The target is the H/ACA RNA-protein complex protein Gar1 from a Candidatus Bathyarchaeota archaeon.

Target sequence: MLGVILKVKGAIKIGKIVLKTLTNHLVAEAYEIPRIYELVYNKNGEEIGMVIDILGNVNTPFLTIKPSDRYKYKVNKLVGEDIFAIRFKGKPKQYNRSP

Starting antibody Fv, numbered sequentially along each chain: VH: EVQLVQSGPELKKPGASVKVSCKASGYTFTDHIINWVRQAPGQGLEWMGWIHAGGNATTYADDFKGRFVFSLDTSVSTAYLQISSLKAEDTAVYYCEREIGSDNWGQGTLVTVSS VL: DIQVTQSPSSLSASVGDRVTITCITSTDSGEDINWYQQKPGKVPKLLISGASDLEPGVPSRFSGSGSGTDFTLTISSLQPEDVATYYCLQLENFVATFGQGTKVEIK

Here is the predicted structure of the unmutated complex.
Amino acid sequence: MLGVILKVKGAIKIGKIVLKTLTNHLVAEAYEIPRIYELVYNKNGEEIGMVIDILGNVNTPFLTIKPSDRYKYKVNKLVGEDIFAIRFKGKPKQYNRSP
Amino acid sequence: EVQLVQSGPELKKPGASVKVSCKASGYTFTDHIINWVRQAPGQGLEWMGWIHAGGNATTYADDFKGRFVFSLDTSVSTAYLQISSLKAEDTAVYYCEREIGSDNWGQGTLVTVSS
Amino acid sequence: DIQVTQSPSSLSASVGDRVTITCITSTDSGEDINWYQQKPGKVPKLLISGASDLEPGVPSRFSGSGSGTDFTLTISSLQPEDVATYYCLQLENFVATFGQGTKVEIK
């Protein structure tokens, strides 16, 4: 039996940014539904923003994303980018943030 | 403001263990990755891996799979690097960083391993 | 395995000189190269992200260029405070790889 080194669960593609809003937020199509306030990353592992809303219906969900500080003055660079979230196995997160 | 404050320098003998702490403030600790970087004296920067502070997701660089363990105490917004079975070549400054490839670094912790 | 090679490993130049440091990656990086400056005894400071985007507060004499596998950091007019070691960083698939560094000194 070949020993398989299990990849630690990592980032998965959860959507694609399709536009920016006049309020300097991003709208993404969602392939998977994240949690509100979950951070999203580009394909390389750079933090690009935070999910602040989930819109649409189960068949056509969209995300509203607040860009990170690095991107808040260059959000146009993110339009068309795939977005990734880090997924966890098993344990519930402790959450103590106030929105 | 984002701050990462690391524990002070350590002097250890070969075979001992060390636990470096990285205390975060100014942001929601459990939302972010803590990245670890090593720099041996007079040498370059070497990526060690990361841990997501919201859970147990980790990635270790190949050279750091084994004796190097990332851990967390979310009640005090602190990440830890534990190094077991210390060797002389583990002598280095160890940095924590919020997110990968960022500009939010701890001040570094010198670990010296000497007979 | 990703390899990131900087050249030169060190250089010596006069104040006012144009300095060029190269970073070559073994895999196509697109534009996913960051550049760091580390002065002696200090923590690394991010200068450039995304191959060419200057970070806030970084002097305009610094610039970055390149795509794919070949990347360049340029200091258009070297200043005494630019004495440091410079590192490129390739970030790919949540894995980071530093180049070995380039020491920059004043003649």

All structures and binding effects described here are predicted by computation, and none has been measured.

## Round 1: light-chain F94

What does F to S at position 94, in light-chain CDR-L3, do to the complex?

It is predicted to be severely damaging. Light-chain F94 rests against target A11, Y41, G45 and I86, and its backbone hydrogen-bonds to that of target N44. With serine, no reliable binding pose emerges. A small polar side chain probably cannot cover this largely nonpolar patch as the ring does.

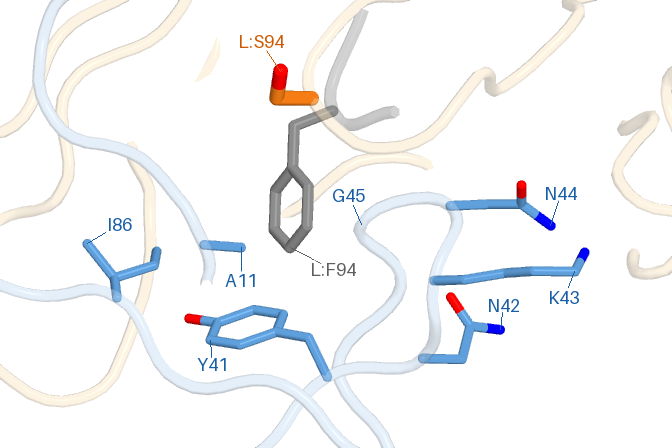
Light-chain F to S at position 94, overlaid on the earlier pose, with the old side chain gray, the new one orange and target residues, including A11, Y41 and I86, blue. Dashes in these pictures mark polar contacts in a single prediction; some don't hold up in repeat predictions, and the text doesn't count them.

## Round 2: heavy-chain S102 and light-chain N93

How does the design fare with S to D at position 102 in heavy-chain CDR-H3 and N to Q at position 93 in light-chain CDR-L3?

The pair comes out far behind in the prediction. Heavy-chain S102 only grazes target R70, as light-chain N93 does target K43 and N44, yet the variant cannot be placed with confidence. Such faint contacts do not explain the loss, and neither substitution can be singled out.

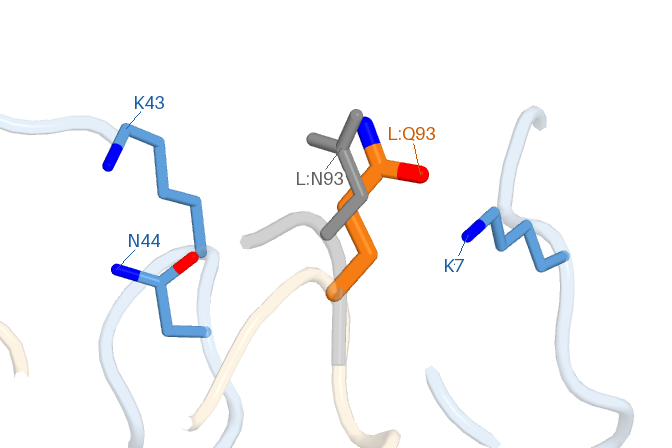
Light-chain N to Q at position 93, with target K7, K43 and N44.

## Round 3: light-chain N34

What follows from N to T at position 34, in light-chain CDR-L1?

The substitution is predicted to be tolerated. The asparagine brushes target R70, while threonine makes no lasting contact, so that touch seems to contribute little. The starting sequence remains the best design so far.

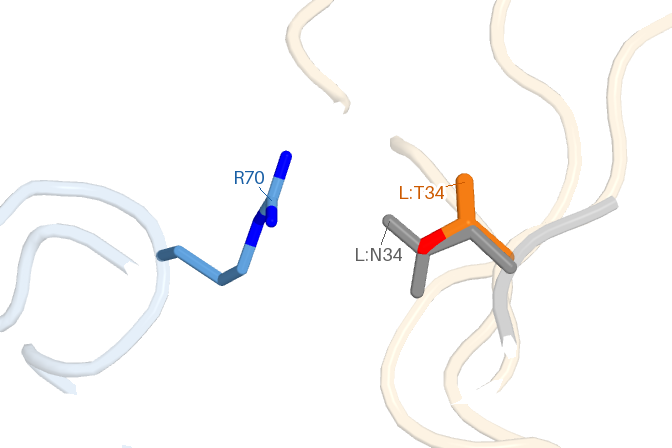
Light-chain N to T at position 34, with target R70.

## Round 4: light-chain D53

How does D to E at position 53, in light-chain CDR-L2, compare?

It comes out level in the prediction and is not kept. Aspartate forms salt bridges with target K74 and K77, whereas the longer glutamate pairs only with K77. Heavy-chain A57 also loses contact with target F88. Retaining a negative charge beside these lysines may matter more than the exact pairing.

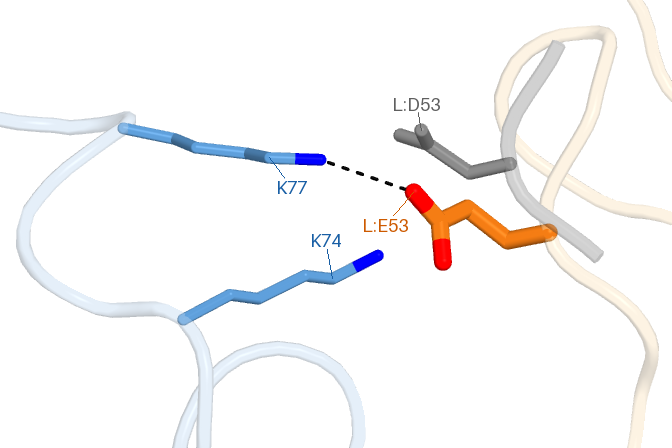
Light-chain D to E at position 53, with target K74 and K77.

## Round 5: heavy-chain H32

What is the effect of H to Y at position 32, in heavy-chain CDR-H1?

It is predicted to destabilize the complex greatly. The histidine lies against target L39, and the tyrosine variant has no dependable pose. The larger rigid ring may be hard to accommodate there.

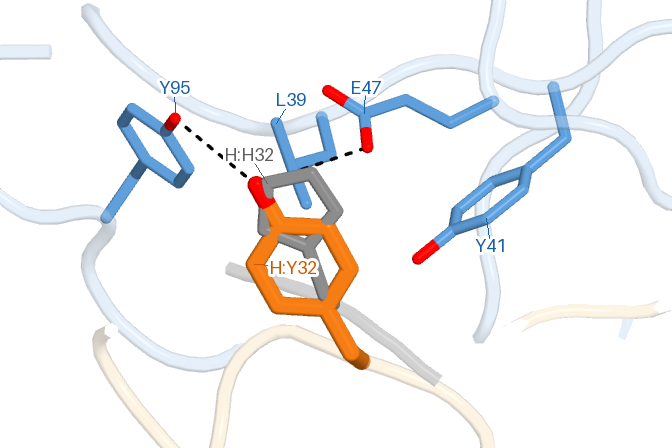
Heavy-chain H to Y at position 32, with target L39, Y41 and E47.

## Round 6: heavy-chain D31

What happens with D to G at position 31, in heavy-chain CDR-H1?

Predicted binding is essentially unchanged, and the aspartate stays. It leans on target L39 and forms a salt bridge with target R97, while glycine merely skims target L39 and Y41. The charge therefore appears dispensable.

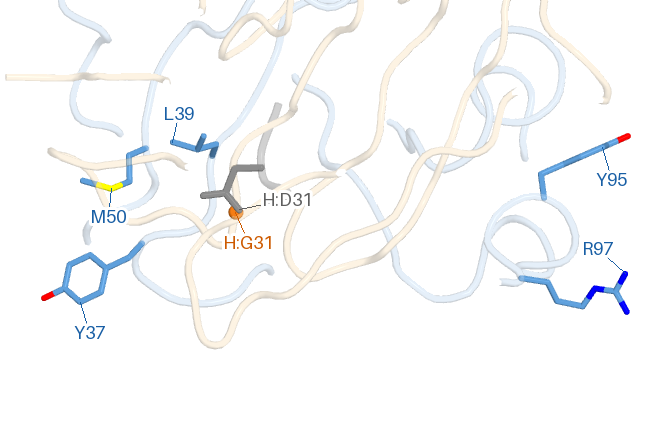
Heavy-chain D to G at position 31, with target Y37, L39 and R97.

## Round 7: heavy-chain G55 and N56

What comes of pairing G to L at position 55 with N to Q at position 56, both in heavy-chain CDR-H2?

Together they are predicted to be highly damaging. Both original residues sit at the fringe of target F88, with heavy-chain N56 also brushing target K89. The variant's placement is uncertain. Added bulk might crowd the loop, but the effects of the substitutions cannot be separated.

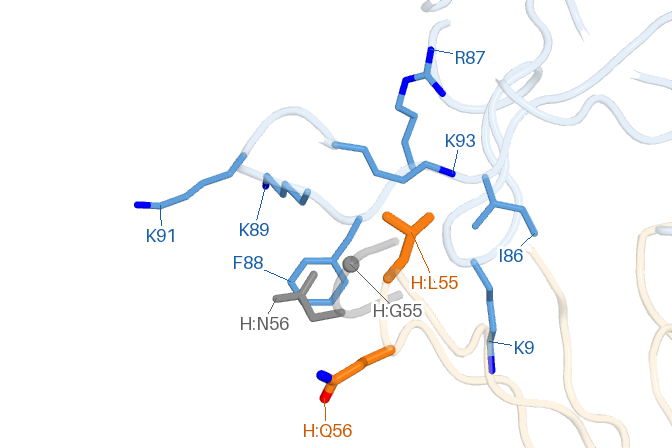
Heavy-chain G to L at position 55 and N to Q at position 56, with target R87, F88 and K89.

## Round 8: heavy-chain E99

Where does E to N at position 99, in heavy-chain CDR-H3, leave the design?

It falls far behind in the prediction. The glutamate hydrogen-bonds to target Y41 and lies against both Y41 and E47, despite sharing the latter's negative charge. Asparagine removes that repulsion, yet yields no convincing pose. Being shorter, it may fail to reach the tyrosine.

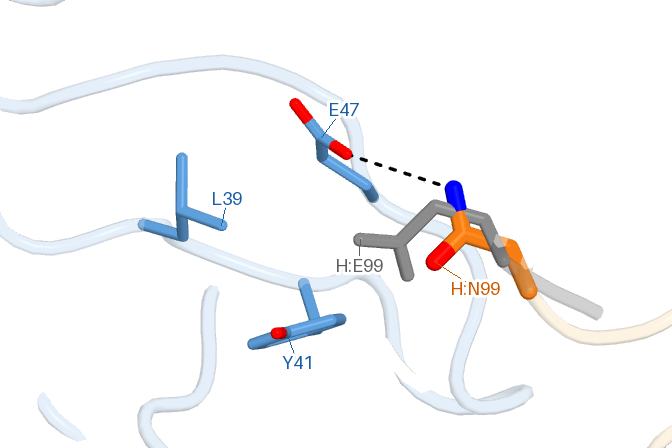
Heavy-chain E to N at position 99, with target L39, Y41 and E47.

## Round 9: heavy-chain G55

How does G to T at position 55, in heavy-chain CDR-H2, turn out?

It is predicted to be advantageous and gives the new best design so far. Where glycine hardly reaches target F88, threonine settles against target R87 and F88. Meanwhile, heavy-chain H52 and A57 lose contact with F88, and heavy-chain D31 loses its salt bridge to target R97. A compact side chain may add useful packing at this edge without crowding it.

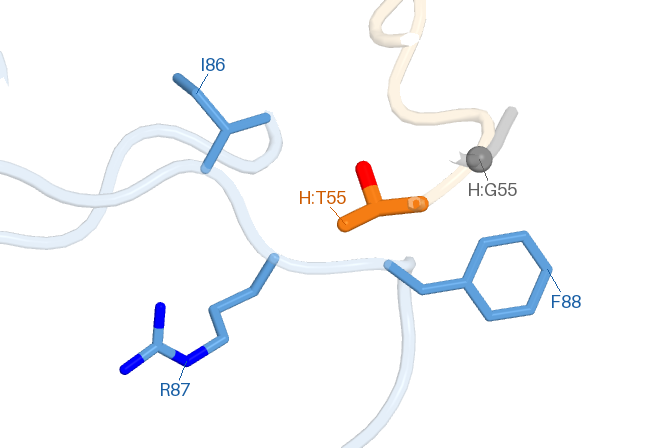
Heavy-chain G to T at position 55, with target I86, R87 and F88.

## Round 10: heavy-chain W50 and light-chain L91

What results from W to L at position 50 in heavy-chain CDR-H2, along with L to H at position 91 in light-chain CDR-L3?

The combination is predicted to destabilize the complex sharply, and threonine 55 remains the only substitution carried forward. Heavy-chain W50 covers target V8 and I86, and light-chain L91 lies along target N44, G45 and E46. The variant finds no trustworthy pose. Shrinking the tryptophan could sacrifice hydrophobic contact, and histidine could fit poorly against the loop; either or both may be responsible.

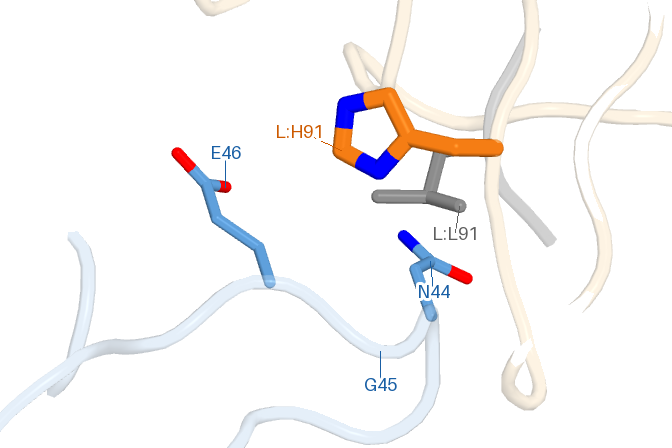
Light-chain L to H at position 91, overlaid on the earlier pose, with target N44, G45 and E46.

## Round 11: heavy-chain E99 and light-chain S49

What about E to Y at position 99 in heavy-chain CDR-H3, with S to M at position 49 in the light-chain framework?

This variant comes out well behind in the prediction, by a large margin. Heavy-chain E99 supplies the hydrogen bond to target Y41, and light-chain S49 sits against target R70. With both enlarged, the binding geometry is unresolved. The result fits round 8 in suggesting that the glutamate matters, though methionine could also contribute.

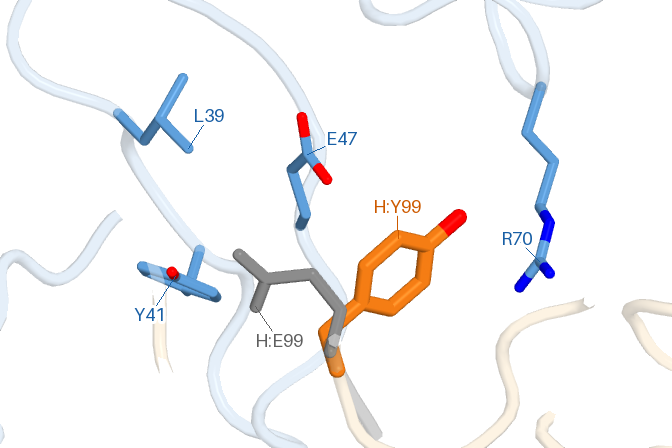
Heavy-chain E to Y at position 99, overlaid on the earlier pose, with target Y41, E47 and R70.

## Round 12: heavy-chain I33

What does the design make of I to F at position 33, in heavy-chain CDR-H1?

The substitution is predicted to be very damaging. Isoleucine contacts target Y41, and phenylalanine extends to target G45 and I86 as well. Target Y41 gains hydrogen bonds to heavy-chain H52 and the backbone of heavy-chain D31, but loses the one to heavy-chain E99. Heavy-chain T55 replaces W50 against target I86, and heavy-chain H32 leaves target L39. The ring seems to gain its contacts by disturbing a more favorable arrangement.

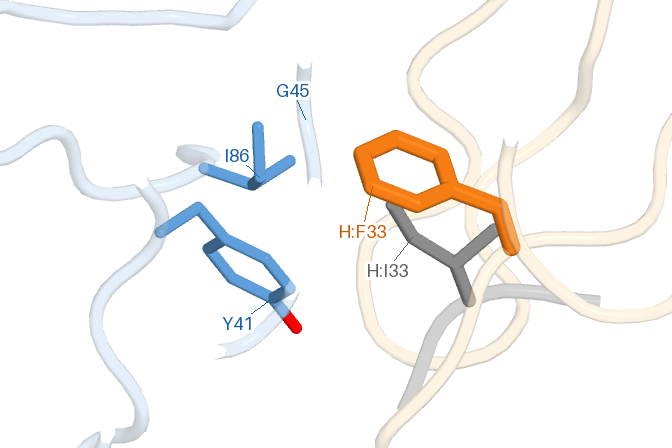
Heavy-chain I to F at position 33, with target Y41, G45 and I86.

## Round 13: heavy-chain H32

How does the complex respond to H to R at position 32, in heavy-chain CDR-H1?

Arginine is predicted to be tolerated, with no clear gain, and is not adopted. It keeps histidine's contact with target L39 and adds a salt bridge to target E47. Possibly offsetting this, heavy-chain W50 loses target V8, heavy-chain T55 loses target F88, and light-chain L91 loses target E46. Its flexibility may let arginine fit where tyrosine does not.

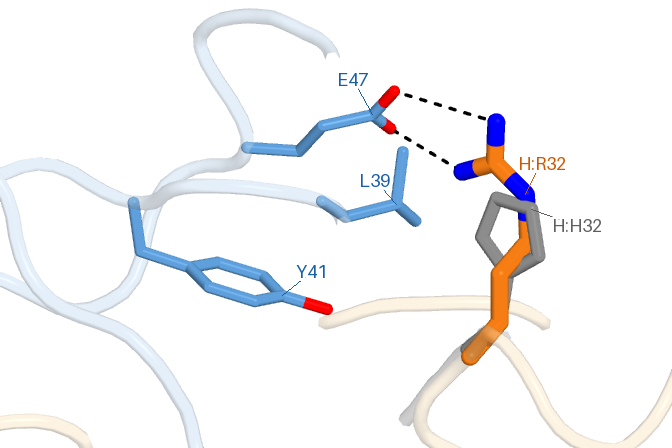
Heavy-chain H to R at position 32, with target L39, Y41 and E47.

## Round 14: heavy-chain D31

What is the outcome of D to L at position 31, in heavy-chain CDR-H1?

Leucine is predicted to stabilize the complex, and it joins threonine 55 in the best design so far. Both side chains touch target L39, and the aspartate has already lost its salt bridge. A hydrophobic residue plausibly suits that neighbor better than a charge, consistent with glycine having cost little here.

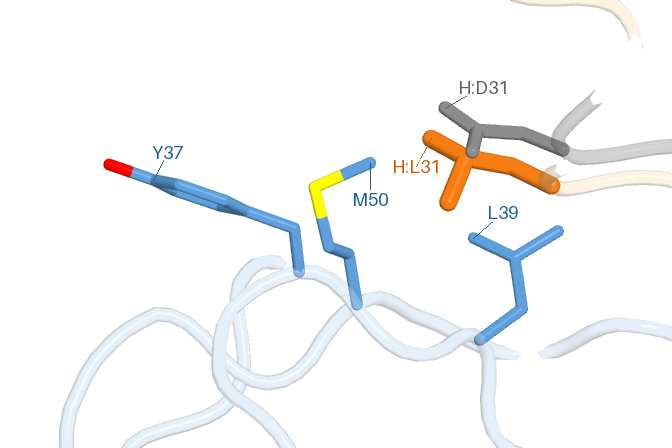
Heavy-chain D to L at position 31, with target Y37, L39 and M50.

## Round 15: heavy-chain N56 and light-chain N93

What do N to D at position 56 in heavy-chain CDR-H2 and N to G at position 93 in light-chain CDR-L3 do together?

They come out ahead in the prediction, and both enter the best design so far. Heavy-chain N56 has no persistent partner, whereas aspartate forms a salt bridge with target K93. The light-chain glycine, like the asparagine before it, only grazes target V8, K43 and N44. The new charge pair is a plausible explanation, but glycine's backbone freedom could also help, and neither is tested alone.

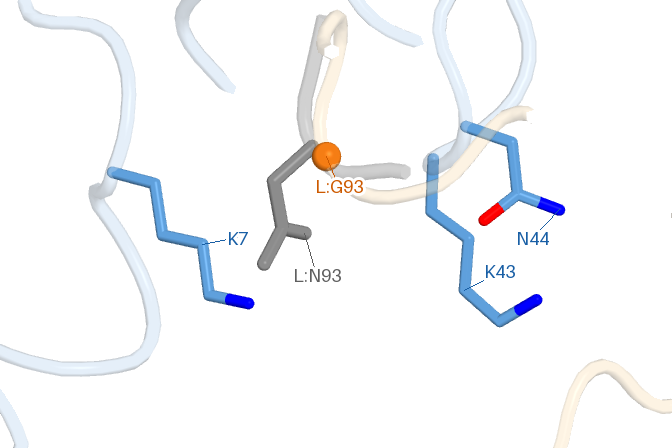
Light-chain N to G at position 93, with target K7, K43 and N44.

## Round 16: heavy-chain T58

What difference does T to L at position 58, in heavy-chain CDR-H2, make?

It makes little in the prediction, so threonine stays. Threonine touches target K89 only lightly, and leucine has no consistent contact. The extra hydrophobic surface apparently finds nothing to cover.

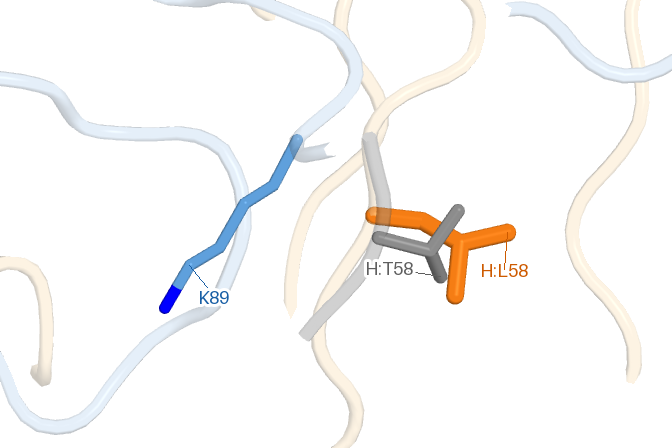
Heavy-chain T to L at position 58, with target K89.

## The overall best design

The round 15 design is the overall best, far ahead of the start in the prediction and with a confidently modelled interface. It carries heavy-chain D to L at position 31, G to T at position 55 and N to D at position 56, plus light-chain N to G at position 93.

Final sequence: VH: EVQLVQSGPELKKPGASVKVSCKASGYTFTLHIINWVRQAPGQGLEWMGWIHAGTDATTYADDFKGRFVFSLDTSVSTAYLQISSLKAEDTAVYYCEREIGSDNWGQGTLVTVSS VL: DIQVTQSPSSLSASVGDRVTITCITSTDSGEDINWYQQKPGKVPKLLISGASDLEPGVPSRFSGSGSGTDFTLTISSLQPEDVATYYCLQLEGFVATFGQGTKVEIK

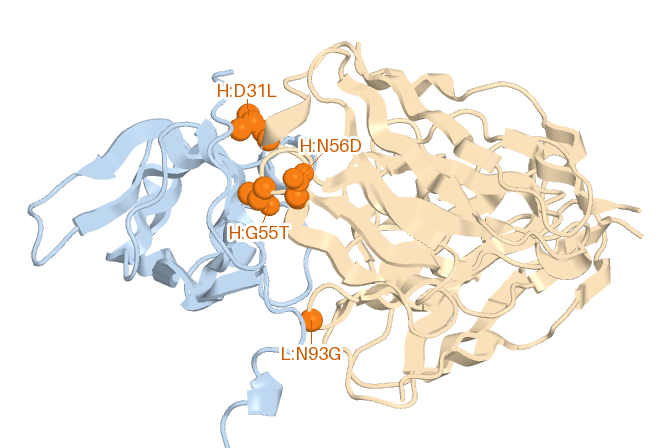
The whole final complex, with the target pale blue, the binder pale orange and side chains that differ from the start as orange spheres.

## What this target wants from a binder

The predictions favor a closely fitted core around target Y41 and I86. It needs an aromatic ring at light-chain 94, isoleucine's modest bulk at heavy-chain 33, and glutamate at heavy-chain 99 to hydrogen-bond with Y41, even beside target E47. Heavy-chain W50, covering target V8 and I86, also looks worth keeping, though it is changed only in a pair.

Around that core, they favor a hydrophobic side chain at heavy-chain 31, which meets target Y37 in the final model, histidine or arginine at heavy-chain 32 against target L39, and threonine at heavy-chain 55 against target R87. Acidic residues complement the target's basic ones: light-chain D53 pairs with K74 and K77, light-chain E55 with R70, and heavy-chain D56 with K93, although the benefit of D56 is seen only alongside light-chain G93.

The predictions argue against serine at light-chain 94, asparagine at heavy-chain 99, and larger rings at heavy-chain 32 or 33, even when a ring adds contacts of its own.